# Variants of a minibinder against an EthD domain-containing protein

## The starting design

The starting design was a minibinder of 94 residues that sat with its third and fourth helices against an EthD domain-containing protein from Bacillales.

Target sequence, possibly one domain of the protein: MKGVNVYPENGHSIVAVIRRKPGMTLEEFHYHYKNIHAPLSAQLPGLLSYRQHPTRKPGQGDGQYMPDELLYDAVSIYIFESAAAAEAAWLSPEGLLLDEDTVKFIDTDTQIILPVIPRQVV

Starting binder sequence: PSEEQIKQLEKLAKKLVKILAKDRDIADEKVAKILMKEISKIFGDLKSQYKGAIKFFEIAVDMKDEFGEENMPIYRKLLKVIRMVKNKVFAMMQ

Predicted starting complex, target first:
């Protein structure tokens, strides 16, 4: 499981674009995301890769890509062994615990979930 | 979802808990079929059914403290069944 290619030929990937729940500070969100949500995500069966991408704050972007306001707080990328593995993972006890945690700190009304095809170029 | 639809989901959650309590070995698929039918009564189109299932999961998580340790299997099965229905509605939307 460890050491497997991040983008296997038959891999299945899910991208979650997330916002913190209304009333939560950005600092509270990132603490929870890194320290509570990430370890739960790491327990998913069939998971080959999980990467968190906190969005940069306004004024902390690269060069000319500095948005005036933060629209979304993070992007999570999951890569599973297969689509079947992903489906099983989300229904597993570990997946249900992760979803239970998700509704505590993520605004599910604005969350974007995209099943995607991972394609590594470099 | 509307305030009325949320109240209907809260009532449905209590109904499902009673079903699960009476038959702890009931098949997940059977409960999922019941839930799918009930959600389709509350929400008209597939898009609203999908959003309703997401809200229903949140309602179920909010009920966690109402379950004792001996009833955690019922709570977990409720969450699983809601997730199964959400996934099925999403597949039907594709």
């Amino acid at each position: 499981m460890k050491g497997v290619n991040v983008y296997p030929e038959n891999g299945h990937s899910i991208v979650a674009v997330i916002r913190r729940k209304p009333g939560m500070t950005l600092e509270e969100f990132h603490y929870h995301y890194k320290n509570i949500h990430a370890p739960l995500s790491a327990q998913l069966p069939g998971l080959l890769s999980y990467r968190q991408h906190p969005t940069r704050k306004p004024g902390q972007g690269d060069g000319q890509y500095m948005p005036d306001e933060l629209l979304y707080d993070a992007v999570s990328i999951y890569i599973f062994e297969s689509a079947a593995a992903a489906e099983a993972a989300w229904l597993s006890p570990e997946g249900l615990l992760l979803d239970e945690d998700t509704v505590k700190f993520i605004d599910t009304d604005t969350q974007i979930i995209l099943p995607v095809i991972p394609r590594q170029v470099v | 979802p509307s305030e009325e639809q949320i109240k209907q989901l809260e009532k449905l959650a209590k109904k499902l808990v009673k079903i699960l309590a009476k038959d702890r070995d009931i098949a997940d698929e059977k409960v999922a079929k019941i839930l799918m039918k009930e959600i389709s009564k509350i929400f008209g189109d597939l898009k609203s059914q999908y959003k309703g299932a997401i809200k229903f999961f949140e309602i179920a998580v909010d009920m966690k403290d109402e379950f004792g340790e001996e009833n955690m299997p019922i709570y977990r099965k409720l969450l699983k069944v809601i997730r199964m229905v959400k996934n099925k509605v999403f597949a039907m939307m594709q």

All structures and outcomes described here were predicted computationally, and none was checked by experiment.

The site mixed two acidic residues, Asp99 and Glu100, with exposed hydrophobic side chains. From binder helix 3, Phe57 rested on target Asp99 and Val103, and Val61 on Glu100 and Val103. Binder Glu58 also met Val103 and hydrogen bonded to target Thr108, while Lys64 formed a salt bridge with Glu100. From helix 4, Tyr75 hydrogen bonded to Glu100, Lys80 lay against target Leu96, and Met84 against target Leu91. Binder Arg83 stretched across target Trp90 and Leu91 and paired with Asp99.

Each step changed the running best, initially this design, and was compared with it.

## Step 1: F57R+K64R

The first step, F57R+K64R, was predicted to help binding. Arg57 kept the phenylalanine's contacts with target Asp99 and Val103 and added a salt bridge to Asp99. Arg64 preserved the salt bridge to target Glu100, though not the lysine's packing. Elsewhere, binder Lys55 paired with target Asp109, and binder Glu58 lost its hydrogen bond to Thr108. A positive charge beside Asp99 was a plausible source of the gain, but neither change was tested alone. Both were carried forward.

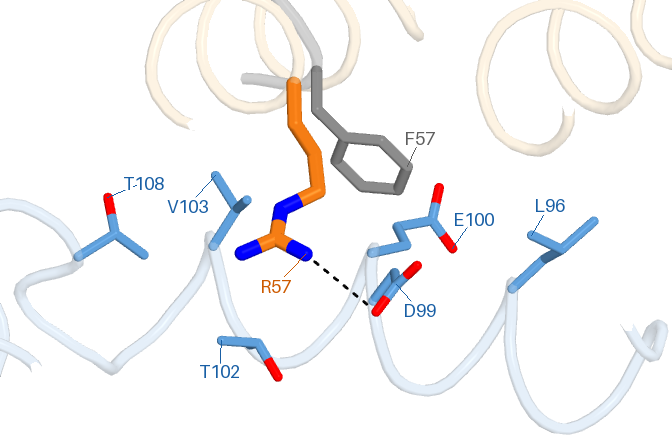
F57R near target Asp99 and Val103, with the old side chain in gray, the new one in orange and target residues in blue. Each close-up shows one of several predicted models, with close polar atoms joined by dashes; the text goes by what most predictions agree on, which may be fewer bonds.

## Step 2: K55G+Y75K

With K55G+Y75K, the modelled interaction was severely undermined. Lys55 had paired with target Asp109, and Tyr75 had both leaned on and hydrogen bonded to target Glu100. The variant could not be placed reliably, so its contacts were unknown. Glycine may have destabilized helix 3, or a flexible lysine may have been a poor substitute for the ring despite its complementary charge.

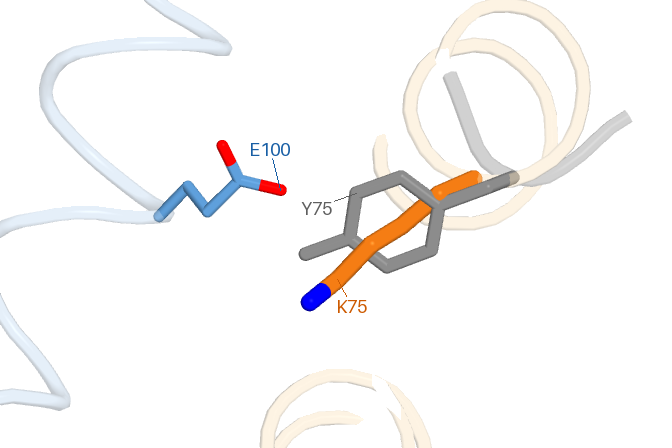
Y75K beside target Glu100.

## Step 3: V61R+N87T

Taken together, V61R+N87T appeared in the prediction to disfavor binding strongly. Val61 had fitted against target Glu100 and Val103, whereas Asn87 on helix 4 had only grazed target Glu87. No dependable binding arrangement emerged. Crowding by a long arginine in the valine's place seemed the likelier cause, although the two changes were not separated.

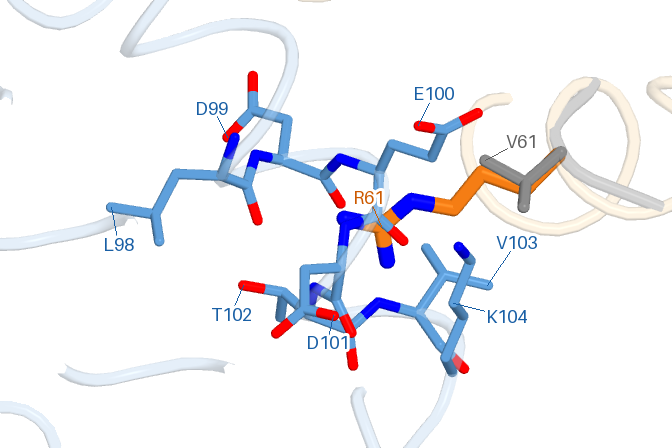
V61R laid onto the earlier design's pose, with target residues Leu98 to Lys104.

## Step 4: R83F

For the R83F variant, the computed verdict was a greatly impaired binder. Arg83 had served two purposes, packing against target Trp90 and Leu91 and offering a positive charge to Asp99. Phenylalanine could supply only hydrophobic surface, which may explain why the binder no longer found a well-defined position.

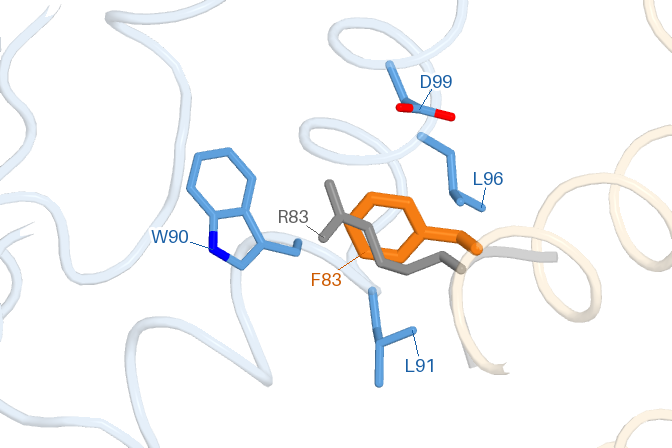
R83F among target Trp90, Leu91, Leu96 and Asp99.

## Step 5: I54N

The I54N variant was one to keep, with far better predicted binding. On helix 3, Asn54 rested against target Thr108 as the isoleucine had. The new contacts arose elsewhere: binder Glu58 formed a salt bridge with target Lys21, Arg83 reached target Leu96, and binder Phe90 met target Ile113. A small polar residue may have suited the loop around Thr108 and let the helices settle more favorably. I54N joined F57R+K64R in the running best.

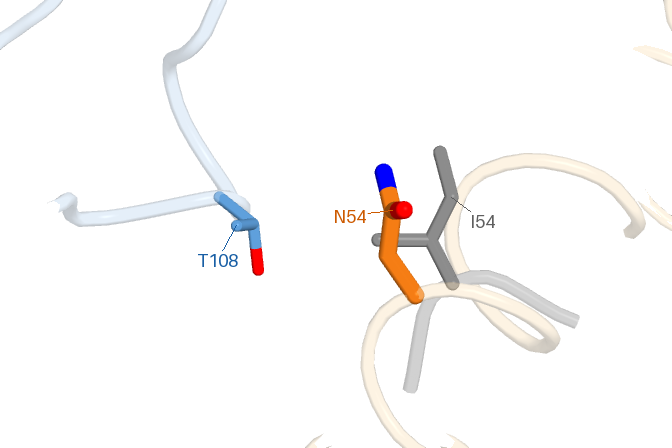
I54N beside target Thr108.

## Step 6: E58F+L79P

The next pair, E58F+L79P, was predicted to hurt binding badly. Glu58 had paired with target Lys21, and Leu79 had lightly brushed target Leu96 and Glu100. The variant gave no trustworthy complex. Phenylalanine could not maintain the salt bridge, and proline, which lacks a backbone amide hydrogen, may have distorted helix 4. Either could have accounted for the loss.

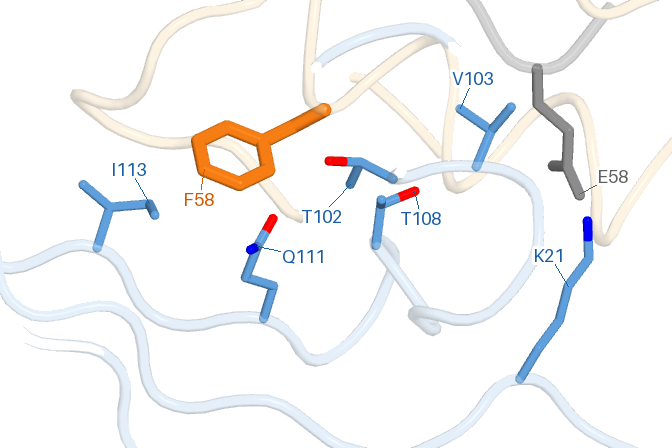
E58F laid onto the earlier design's pose, near target Lys21, Val103 and Thr108.

## Step 7: V61A+L79R

Owing to V61A+L79R, the computed interaction was greatly weakened. Ala61 still touched target Val103 but no longer reached Glu100. Arg79, replacing a marginal leucine contact, paired with target Asp99 and lay against Glu100. Meanwhile, the binder lost its salt bridges to target Lys21 and Asp109 and the contact of Arg83 with Leu96. Binder Glu58 regained its hydrogen bond to Thr108 but approached the like-charged Asp109. The new salt bridge apparently did not compensate for a poorer fit elsewhere.

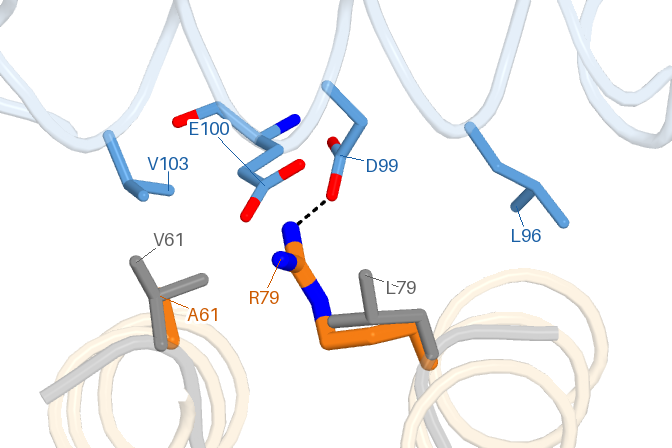
L79R and V61A with target Leu96, Asp99, Glu100 and Val103.

## Step 8: R57N+M84I

As a pair, R57N+M84I appeared about neutral for predicted binding. Asn57 exchanged the arginine's salt bridge and packing for a hydrogen bond to the backbone of target Asp99. Ile84 barely reached target Leu91, as was true of Met84 by this stage. The result suggested that a charge at position 57 was dispensable when another polar contact replaced it. Neither change was carried forward.

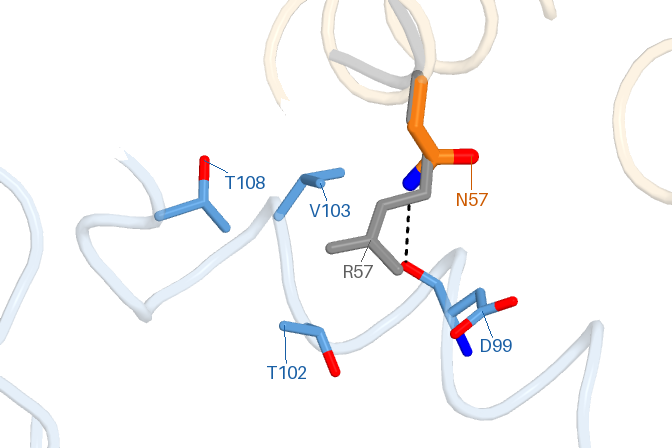
R57N with target Asp99, Thr102, Val103 and Thr108.

## Step 9: R57Y+Q94Y

The prediction for R57Y+Q94Y was a much poorer binder. Tyr57 covered target Asp99, Glu100 and Val103 and hydrogen bonded to the Glu100 backbone, but the salt bridge was gone. At the binder's C terminus, Tyr94 settled on target Pro115, which the glutamine had only skimmed. Binder Asn54 left Thr108, Val61 left Glu100, and Glu58 traded Lys21 for a hydrogen bond to Thr108, close to the negative Asp109. The ring at position 57 may have displaced helix 3, though its effect was not isolated.

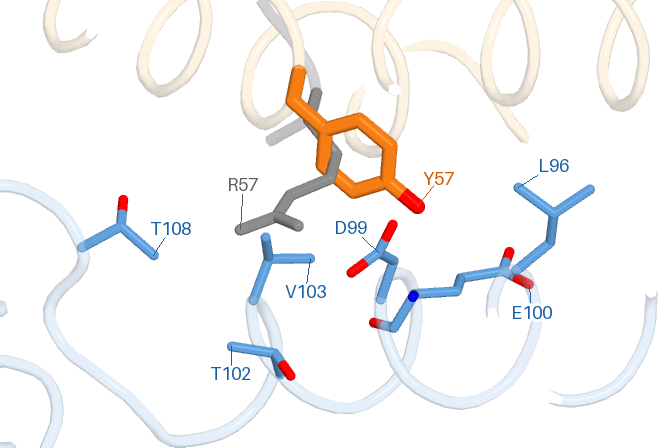
R57Y near target Asp99, Glu100 and Val103.

## Step 10: N54Y

The N54Y variant was dropped, with far worse predicted binding. Tyr54 kept the contact with target Thr108, while binder Arg57 gained one with target Thr102 and binder Lys86 paired with Asp99. These contacts did not explain the loss. Since asparagine outperformed both isoleucine and tyrosine, the position seemed to prefer a small polar side chain.

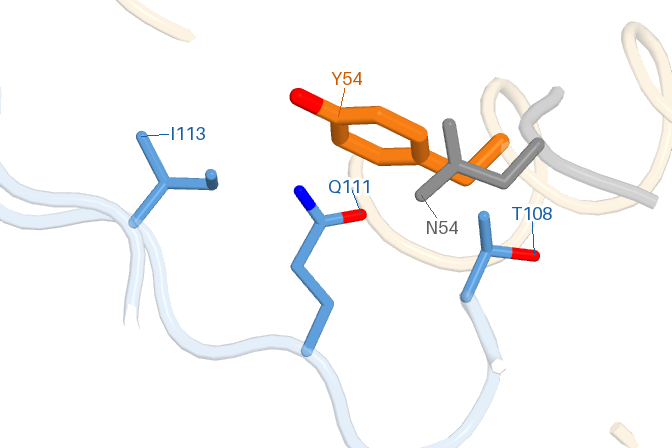
N54Y with target Thr108, Gln111 and Ile113.

## Step 11: R83N

Back on helix 4, R83N was expected to hurt binding severely. Asn83 hydrogen bonded to target Asp99 and the backbone of Trp90, but gave up the arginine's salt bridge and its packing against Trp90, Leu91 and Leu96. Binder Asn54 also came away from Thr108. Short, neutral polar contacts seemed an inadequate replacement for reach and charge.

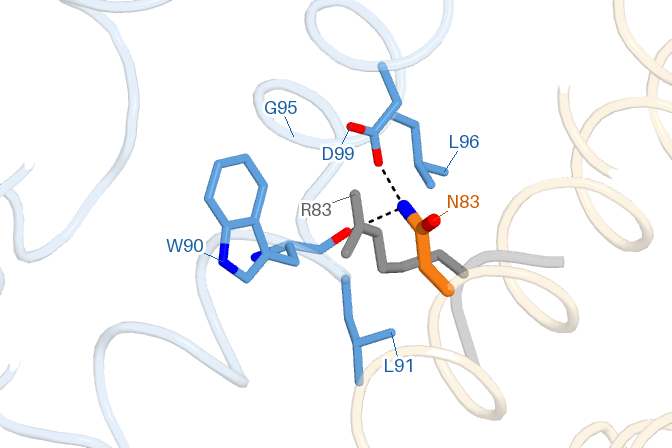
R83N near target Trp90, Leu91, Leu96 and Asp99.

## Step 12: V61I

Through V61I, the modelled interaction was sharply undermined. Ile61 touched target Glu100 and Val103 just as valine had. However, binder Lys55 and Glu58 lost their salt bridges, with Glu58 turning to target Thr108, and Arg83 lost target Leu96. One extra methylene group apparently sufficed to shift the interface, suggesting little spare room at this position.

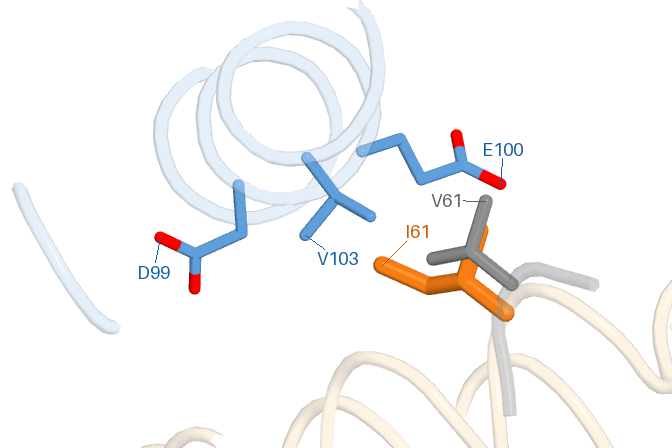
V61I with target Asp99, Glu100 and Val103.

## Step 13: R76W

Taken on its own, R76W appeared to favor binding in the prediction. Arg76 on helix 4 had scarcely reached target Leu96, whereas Trp76 spread over Leu96, Leu97 and Glu100. Covering the two leucines with a broad indole ring probably outweighed the contacts lost between binder Lys55, Arg83 and Phe90 and target Asp109, Leu96 and Ile113, respectively. R76W was added to the running best.

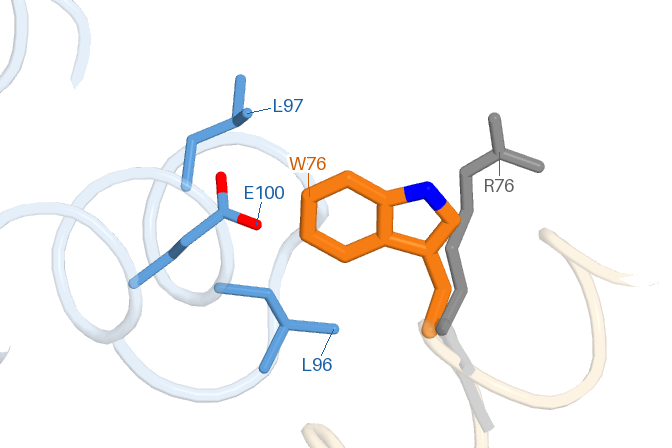
R76W with target Leu96, Leu97 and Glu100.

## Step 14: Y75L

For Y75L, the computed verdict was a heavily impaired binder. Tyr75 had held target Glu100 through packing and a hydrogen bond, and with leucine the binder's placement became uncertain. Like the lysine in step 2, leucine lacked both ring and hydroxyl, which suggested that this combination helped anchor helix 4.

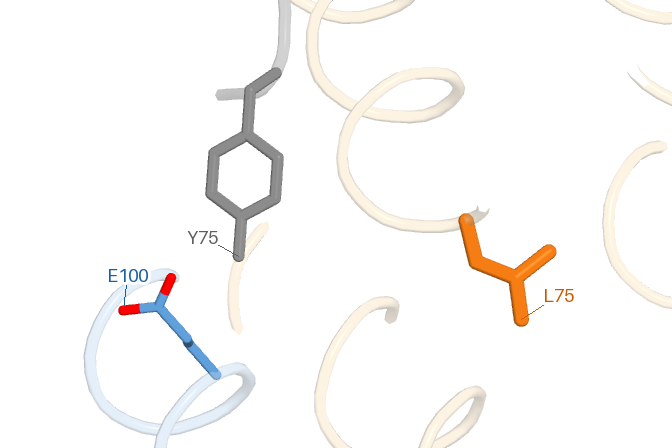
Y75L laid onto the earlier design's pose, beside target Glu100.

## Step 15: R83Y

The R83Y variant was set aside, as it was predicted to bind far worse. Tyr83 retained the packing against target Trp90 and Leu91 but not the salt bridge to Asp99. Binder Lys80 gained Leu91, while Asn54 left Thr108 and Glu58 drew near the like-charged Asp109. Phenylalanine, asparagine and tyrosine had all removed the positive charge at position 83, making the lost pairing with Asp99 the simplest shared explanation.

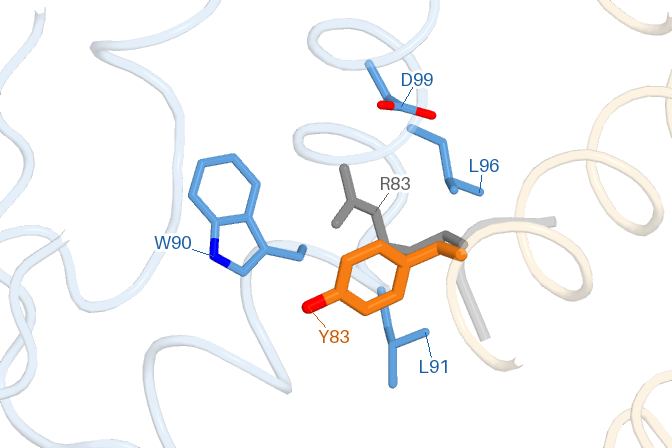
R83Y among target Trp90, Leu91, Leu96 and Asp99.

## Step 16: K55R

On helix 3, K55R was predicted to leave binding essentially unchanged. Lys55 by then made only slight contact with target Asp109. Arg55 restored the salt bridge, and binder Phe90 regained target Ile113. The pairing with this loop seemed to be worth little, and the change was not retained.

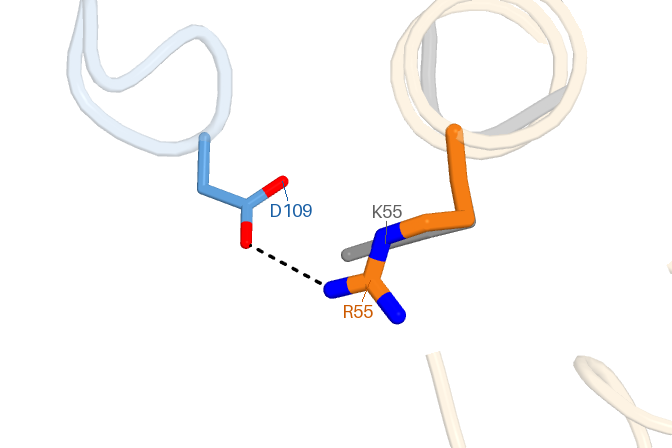
K55R beside target Asp109.

## Step 17: L79R

With L79R alone, the predicted interaction was weakened. Where leucine had hardly touched the target, Arg79 formed salt bridges with Asp99 and Glu100, lay against Glu100 and hydrogen bonded to the Leu96 backbone. Binder Tyr75 and Trp76, however, both lost their packing against Glu100. Asn54 switched from packing to hydrogen bonding at target Thr108, and Glu58 approached Asp109. Here, and perhaps in step 7, the arginine may have intruded on acidic residues that were already well engaged. Leucine was kept.

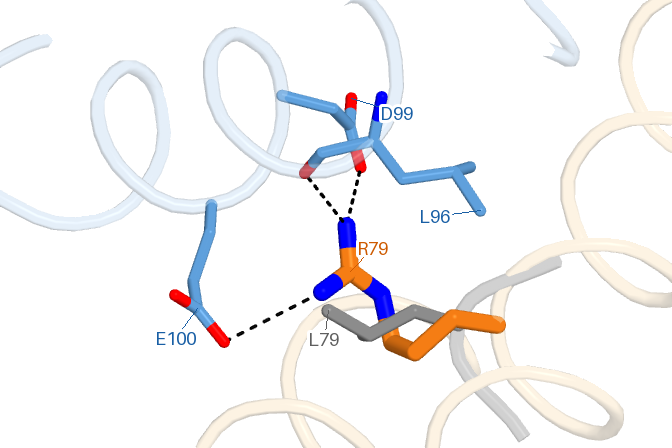
L79R with target Leu96, Asp99 and Glu100.

## The final design: I54N+F57R+K64R+R76W

The best design overall came from step 13. It was predicted to bind far better than the starting design, and its interface was modelled with confidence.

Final binder sequence: PSEEQIKQLEKLAKKLVKILAKDRDIADEKVAKILMKEISKIFGDLKSQYKGANKFREIAVDMRDEFGEENMPIYWKLLKVIRMVKNKVFAMMQ

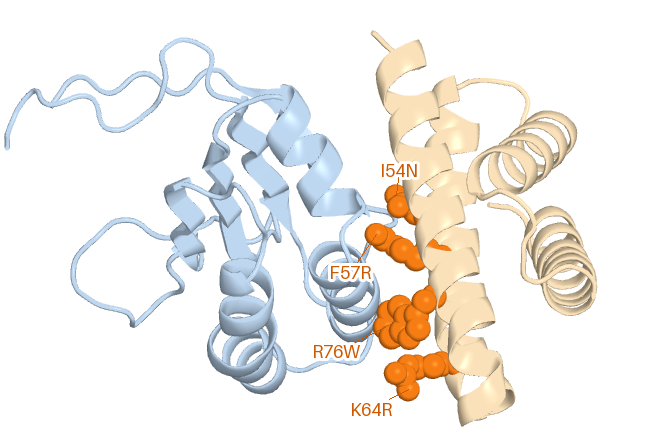
The whole final complex, with the target in pale blue, the binder in pale orange and the side chains that differ from the start as orange spheres.

## What the target wanted from a binder

The predictions favored a binder that met the charges of target Asp99 and Glu100 while covering the hydrophobic surface around them. On helix 4, this meant arginine at position 83 to span Trp90, Leu91 and Asp99, tyrosine at 75 to hold Glu100, and tryptophan at 76 to cover Leu96 and Leu97. Binder Lys80 and Phe90 added packing against target Leu96 and Pro115.

On helix 3, they favored a small polar asparagine at 54 beside target Thr108 and a compact valine at 61 against Glu100 and Val103. Arginines at 57 and 64 paired with Asp99 and Glu100, although their benefit was seen only jointly and asparagine seemed tolerable at 57. Binder Glu58 appeared best placed when paired with target Lys21.

The predictions disfavored the neutral residues tried at 83, loss of the tyrosine at 75, extra bulk at 54 or 61, and arginine at 79. Glycine or proline within the helices, alanine at 61 and new aromatic rings at 57 or 58 also accompanied large losses, but only in paired changes. Additional contacts did not guarantee better predicted binding, particularly when they displaced existing packing or brought binder Glu58 close to target Asp109.